Q: The target is a lipid/polyisoprenoid-binding YceI-like domain-containing protein from Bacteroidota.

Target sequence: MFHFIVSLLFYILVPQHDFHTSWMNLTFNEKNNQFEVSWRTDTEHLEGVLTSFSGMEIKLENTSIEDHKVLLNNYIDKNTSLLFNQQMQLLEIDVVEVTFAEVVVHFKPIKYKRKLKSVTVASTLLQLVFPNQINMVQVNYKGKMYSMLLGGSKTVEEVFLD

Starting minibinder: NEELEEAKTDLRYAHKSLLFILVSLQDKLARSSSGGERRDLRERIGIVERDIARVEAAQARVAAALAAQ

Computed backbone of the complex, before any changes:
């Protein structure tokens, strides 16, 4: 009996995995014919990844974010691809909000006047340092929502819109 | 000057396209179990990696030229 209790506690306590999740949101603004794009992730995880990427210690919360925007843009540019109708879109950082818990990157709006038939996302964000990282993507287009989960061996996904 | 800015934009698009191709090939390789397919994918990845290096070198030259003006 004592050994069953110890074995059960082991199963309950051992799976304390670090869940590493980020969220990218693409929301179509019909009035302006543009996508509003944001990316959010854990502050400490991003600081660690940028430290590895740059070779310099990076702290985001207690510094001017302007000191790190170029580095962050380069990192995101290298680890994310966004295609509308199989045509590459460029992400440019507009505003970065930093707290001790999370970073939210707001990109400049992406004007898109054509009928959107497909969205493709490739993401390896944070995965070099955190192999279990999951990068979720949500696309909101004309009242419909589409989701992608990028992690493990699946780092590229395409969704087709009606 | 305007030619350099156009080159910078063109190189950024080329770079992004090559990075997307690279990630797509690596994704296919991770799922492949065929020895012939895996060898072909590794060869294509090597070609893309060399092209990325060429584009990055060109980006560095354009960045230096813009900084000098």
């Amino acid at each position: 009996m004592f050994h069953f209790i110890v074995s059960l506690l082991f199963y309950i306590l051992v799976p304390q995995h670090d869940f590493h999740t980020s969220w990218m949101n693409l929301t179509f603004n019909e009035k302006n014919n543009q996508f509003e794009v944001s990316w959010r992730t854990d502050t400490e995880h991003l600081e660690g990844v940028l430290t590895s990427f740059s070779g310099m210690e990076i702290k985001l919360e207690n510094t001017s974010i302007e000191d790190h925007k170029v580095l962050l843009n380069n990192y995101i540019d290298k680890n994310t691809s966004l295609l509308f109708n199989q045509q590459m879109q460029l992400l440019e950082i507009d505003v970065v909000e930093v707290t001790f818990a999370e970073v939210v990157v707001h990109f400049k709006p992406i004007k898109y006047k054509r009928k959107l038939k497909s969205v493709t996302v490739a993401s390896t964000l944070l995965q070099l340092v955190f192999p279990n990282q999951i990068n979720m993507v949500q696309v909101n287009y004309k009242g419909k929502m589409y989701s992608m989960l990028l992690g493990g061996s699946k780092t590229v996904e395409e969704v087709f819109l009606d | 000057n305007e030619e350099l800015e156009e080159a910078k934009t063109d190189l950024r698009y080329a770079h992004k396209s090559l990075l997307f191709i690279l990630v797509s090939l690596q994704d296919k390789l991770a799922r492949s179990s065929s020895g012939g397919e895996r060898r072909d994918l590794r060869e294509r990845i090597g070609i893309v990696e060399r092209d990325i290096a060429r584009v990055e070198a060109a980006q560095a030259r354009v960045a230096a030229a813009l900084a000098a003006q």

A: Every structure and outcome here is a model's prediction, not an experimental measurement.

Q: What does R12P/L19K/F20R do? Binder Arg12 forms salt bridges with target Asp77 and Glu92, Leu19 rests against target Lys78, and Phe20 covers a target patch including Leu83, Met88 and Val156.

A: Predicted binding is greatly reduced, and the mutant has no reliable placement. Proline may disrupt the first helix, and the new charges may suit nonpolar contacts poorly, but these effects cannot be separated.

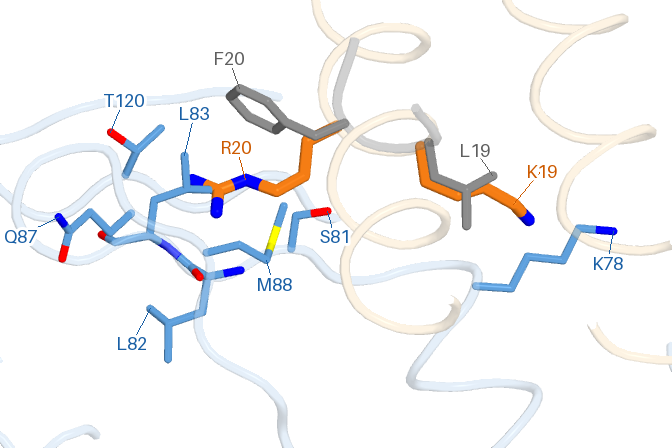
F20R and L19K overlaid on the earlier pose near target Lys78, Leu83 and Met88, with old side chains gray, new ones orange and target residues blue. In every panel, a dashed line is a polar contact in that particular model; the discussion ignores those that don't recur across predictions.

Q: And Y13V/L19I? Binder Tyr13 lies against target Leu90, and Leu19 against target Lys78.

A: This mutant is inferior to the start by the score, and its pose is uncertain. Both new side chains branch close to the backbone, which may weaken the helix or spoil the fit.

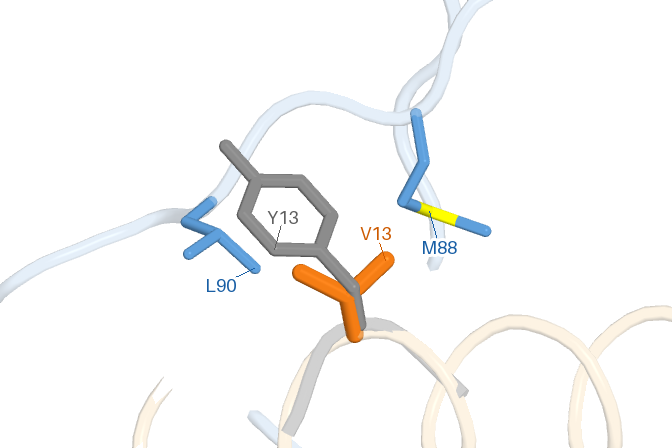
Y13V beside target Met88 and Leu90.

Q: What about V23L/R31E? Binder Val23 grazes target Ala122, Thr124, Thr155 and Val156, while Arg31 brushes target Ser153.

A: The predicted effect is positive, making this the running best. Leu23 settles against target Thr124, while Glu31 stays marginal. Leucine's longer reach plausibly helps, though neither substitution is tested alone.

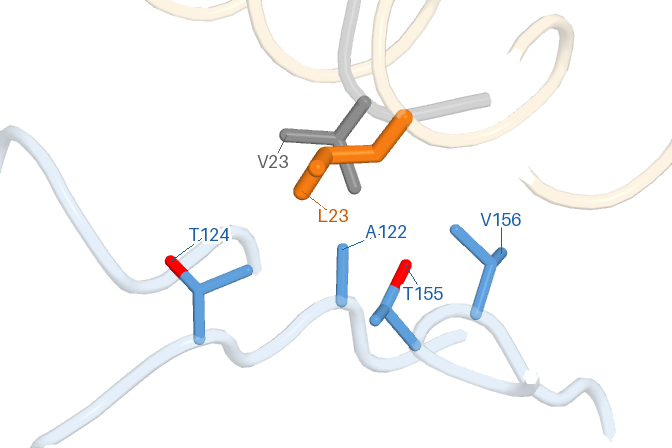
V23L among target Ala122, Thr124, Thr155 and Val156.

Q: How does adding K16G/E43R fare? Binder Lys16 pairs with target Asp77 and hydrogen-bonds to the target backbone. Glu43, on the binder's second helix, has no lasting target contact.

A: It is far inferior by the score and is set aside. With no dependable pose, the contacts cannot show which substitution is responsible.

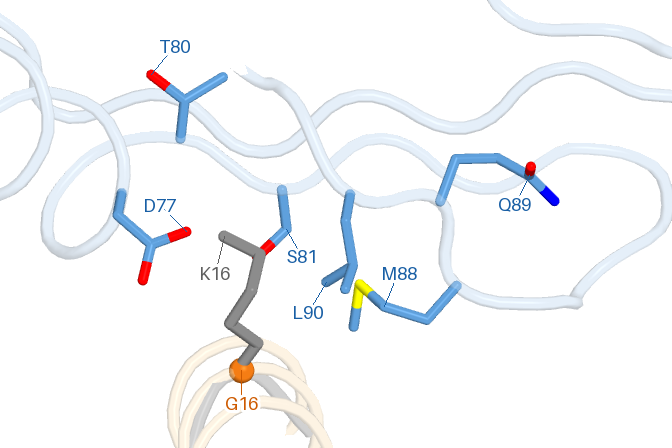
K16G overlaid on the earlier pose near target Asp77, Thr80 and Ser81.

Q: What of E56D? Binder Glu56, also on the second helix, only just reaches target Lys78.

A: Predicted binding is greatly improved, and this becomes the running best. Asp56 forms a salt bridge with target Lys78, binder His15 meets that lysine too, and Leu19 shifts to target Asn79. The shorter side chain probably positions the same charge better.

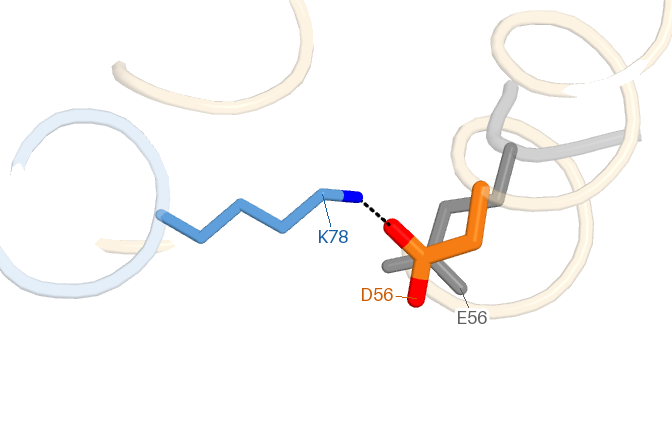
E56D beside target Lys78.

Q: And H15E/D27N? Binder His15 leans on target Lys78, while Asp27 touches target Lys154 and hydrogen-bonds to target Thr155 and the Val156 backbone.

A: The predicted effect is strongly negative. Glu15 gains a salt bridge to target Lys78 but sits near the like charge of target Asp77. Asn27 keeps only the hydrogen bonds to target Thr155. Repulsion and a looser hold at position 27 may both contribute.

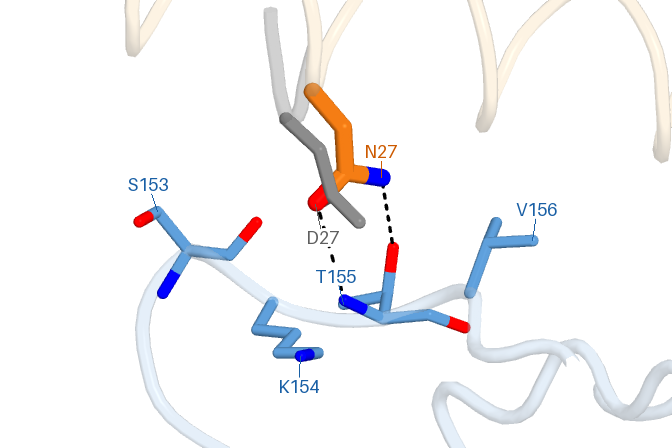
D27N near target Lys154, Thr155 and Val156.

Q: What happens with R12F/H15Y/Q59R? Binder Arg12 bridges target Asp77 and Glu92, His15 touches target Lys78, and binder Gln59 hydrogen-bonds to that lysine.

A: Predicted binding is sharply reduced, with no trustworthy pose. Phenylalanine cannot form salt bridges, and Arg59 might repel target Lys78, but no single cause is isolated.

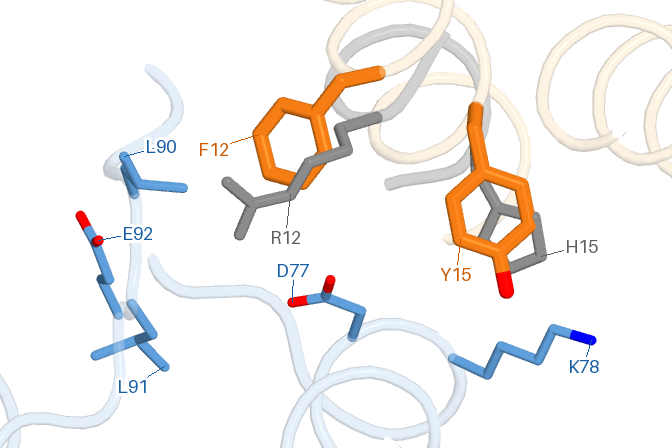
R12F and H15Y near target Asp77, Lys78 and Glu92.

Q: How about A7L/K16G/S24K? Binder Ala7 makes no regular target contact, and Ser24 skims target Val156. Binder Lys16 engages target Asp77, Thr80, Ser81, Met88 and Leu90.

A: This mutant is superior by the score, and all three substitutions carry forward. Leu7 stays off the interface, Gly16 keeps only the backbone hydrogen bond to target Ser81, and Lys24 lies against target Val156. The Lys16 side chain is therefore dispensable here. Since K16G also appears in the far inferior K16G/E43R, the accompanying substitutions or the intervening E56D probably make the difference.

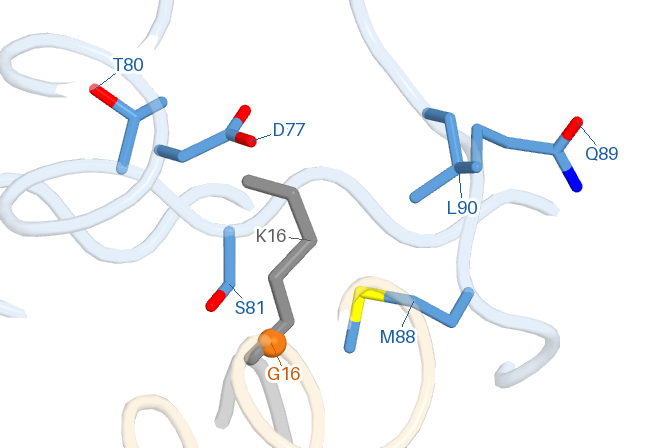
K16G near target Asp77, Ser81 and Met88.

Q: And R12N/H15Y/D27I? These binder positions hold, respectively, target Asp77 and Glu92, target Lys78, and the target stretch from Lys154 to Val156.

A: By the score it is far inferior, and its placement is unresolved. Asparagine lacks arginine's charge and isoleucine's side chain cannot hydrogen-bond, so polar anchors at both ends of the interface are probably lost.

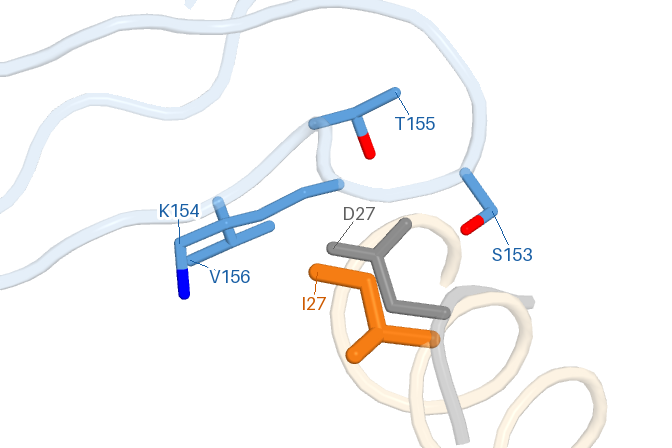
D27I overlaid on the earlier pose near target Lys154, Thr155 and Val156.

Q: What does F20Y do? Binder Phe20 now nestles against target Leu83, Thr120 and Val156.

A: Predicted binding is improved, giving a new running best. Tyr20 keeps those contacts and adds a hydrogen bond to target Gln86. Its hydroxyl likely suits the polar rim of this largely nonpolar patch.

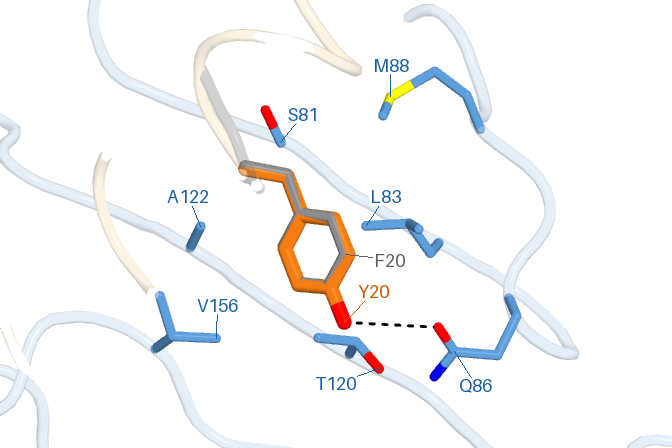
F20Y among target Leu83, Gln86, Thr120 and Val156.

Q: And H15K, where the binder's histidine rests on target Lys78?

A: There is a large negative predicted effect, and no convincing pose emerges. A positive charge beside target Lys78 is probably repelled.

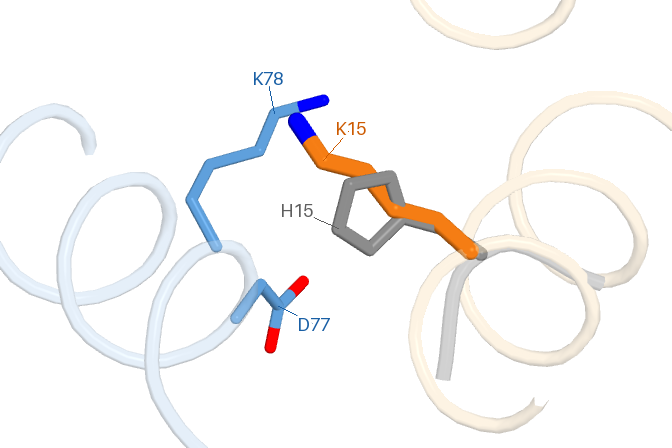
H15K overlaid on the earlier pose beside target Asp77 and Lys78.

Q: What about Y20F/K24E? Both binder residues touch target Val156, and Tyr20 also bonds to target Gln86.

A: Predicted binding is much reduced, and the pose is unreliable. Phenylalanine lacks the bonding hydroxyl, but it serves in earlier designs, so the charge reversal at position 24 probably contributes.

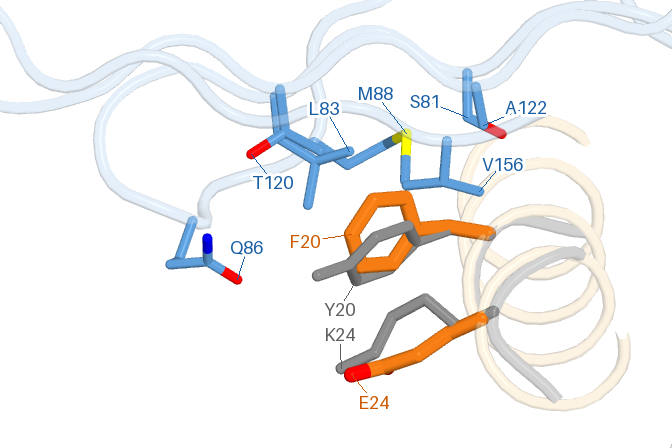
Y20F and K24E overlaid on the earlier pose near target Leu83, Gln86 and Val156.

Q: How does S17A fare? Binder Ser17 has only glancing contact with target Met88.

A: Predicted binding is essentially unchanged, so the running best keeps serine. Ala17 is just as peripheral, suggesting that the hydroxyl matters little.

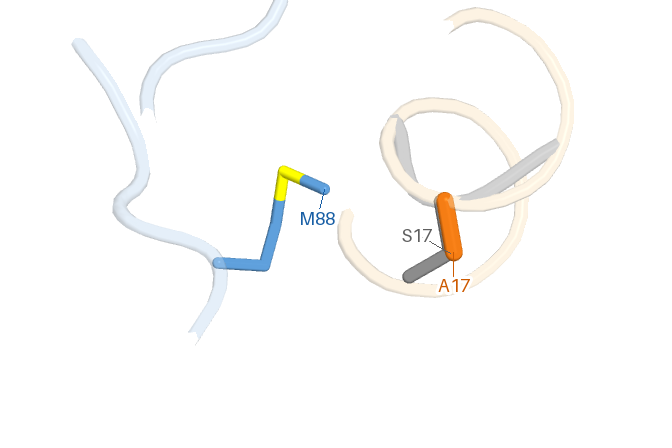
S17A beside target Met88.

Q: And Y20H? Binder Tyr20 spans target Leu83, Thr120 and Val156 while bonding to target Gln86.

A: The mutant is far inferior by the score. His20 retains only target Leu83, and binder Gly16 loses its backbone bond to target Ser81. The smaller, more polar ring apparently cannot cover the patch.

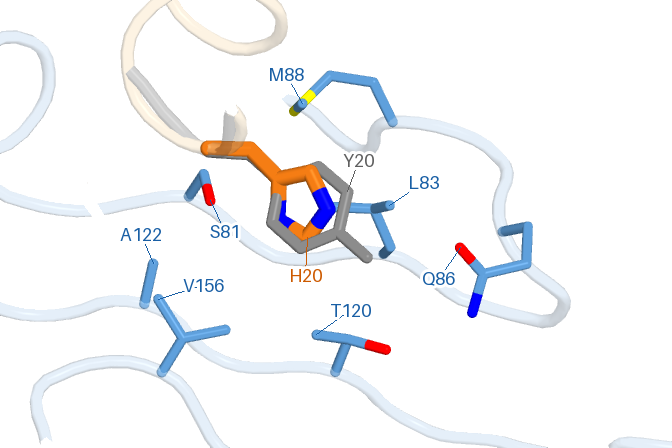
Y20H among target Ser81, Leu83, Gln86, Thr120 and Val156.

Q: What of G16S/L19A? Binder Gly16 bonds through its backbone to target Ser81, and Leu19 sits against target Asn79 and Thr80.

A: The predicted effect is heavily negative, leaving the placement in doubt. Alanine may leave a gap, or serine may crowd a close approach to the target.

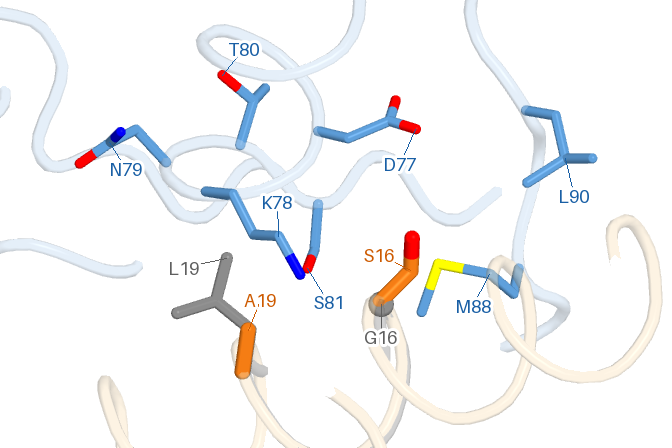
L19A and G16S overlaid on the earlier pose near target Asn79, Thr80 and Ser81.

Q: How about L19H/Y20Q/D56W? Binder Leu19 meets target Asn79 and Thr80, Tyr20 covers the target's Leu83 patch, and Asp56 pairs with target Lys78.

A: Predicted binding is greatly reduced, with no settled pose. Losing a nonpolar side chain, an aromatic ring and a salt bridge together probably removes too much support.

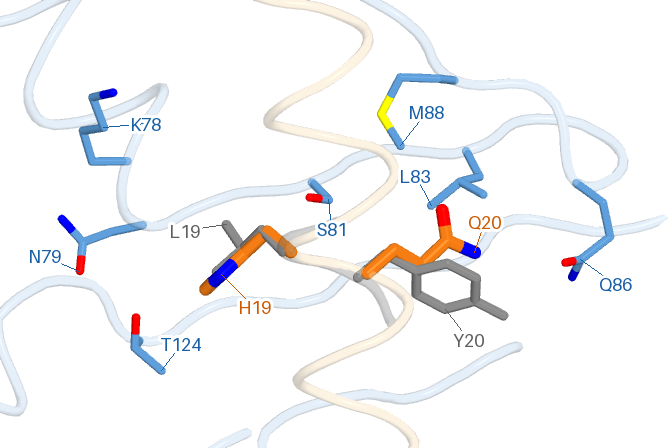
Y20Q and L19H overlaid on the earlier pose near target Asn79, Leu83 and Gln86.

Q: And G16Y/L19V/D27T? Binder Gly16 bonds to target Ser81, Leu19 touches target Asn79 and Thr80, and Asp27 bonds to target Thr155 and Val156.

A: It is far inferior by the score and cannot be placed reliably. Tyrosine may be too bulky, while valine and threonine may fall short of their partners or weaken the helix.

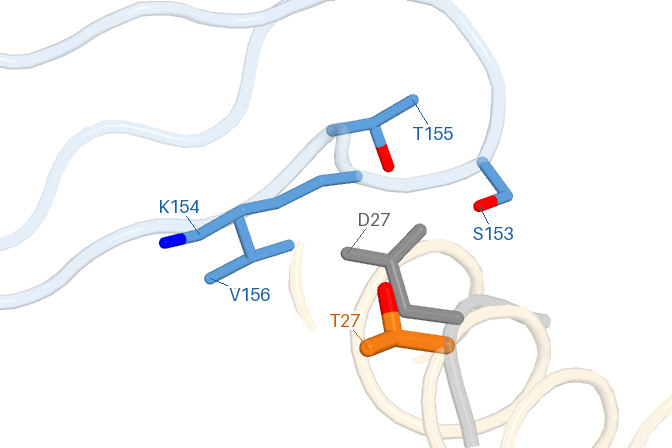
D27T overlaid on the earlier pose near target Lys154, Thr155 and Val156.

Q: What does Y13L/L23S/D56N do? Binder Tyr13 lies over target Met88 and Leu90, Leu23 meets target Ala122 and Thr124, and Asp56 pairs with target Lys78.

A: The predicted effect is strongly negative, and the pose is uncertain. Smaller side chains at 13 and 23 and the missing charge at 56 could each contribute.

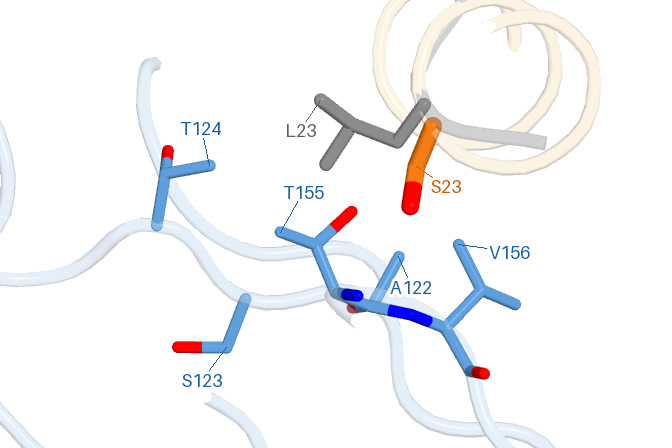
L23S overlaid on the earlier pose near target Ala122 and Thr124.

Q: Which design ranks highest overall?

A: The running best after F20Y, which carries A7L/K16G/F20Y/V23L/S24K/R31E/E56D. It is far superior to the start by the score, and its interface is confidently predicted.

Final sequence: NEELEELKTDLRYAHGSLLYILLKLQDKLAESSSGGERRDLRERIGIVERDIARVDAAQARVAAALAAQ

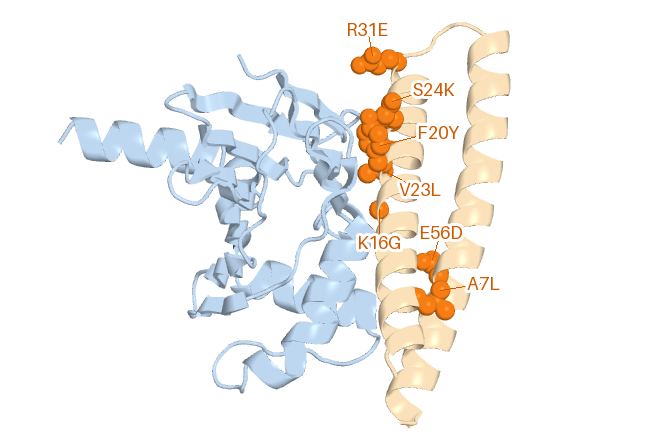
The whole final complex, with the target pale blue, the binder pale orange and side chains that differ from the start as orange spheres.

Q: What does this target want from a binder?

A: The predictions most clearly favor tyrosine at binder position 20, covering the target's Leu83 patch and bonding to its Gln86, and aspartate at 56, pairing with target Lys78. Beside that lysine, they much prefer His15 to another lysine.

Evidence elsewhere comes from combined substitutions and is less certain. It favors polar anchors at both ends: Arg12 for target Asp77 and Glu92, and Asp27 for target Thr155 and Val156. Between them, binder Tyr13, Leu19, Leu23 and Lys24 supply side chains long enough to lie against the target, while glycine can suffice at 16.

The predictions disfavor lysine at 15 and histidine at 20, along with combinations that remove the anchors, replace Leu19 or put glutamate at 15 or 24.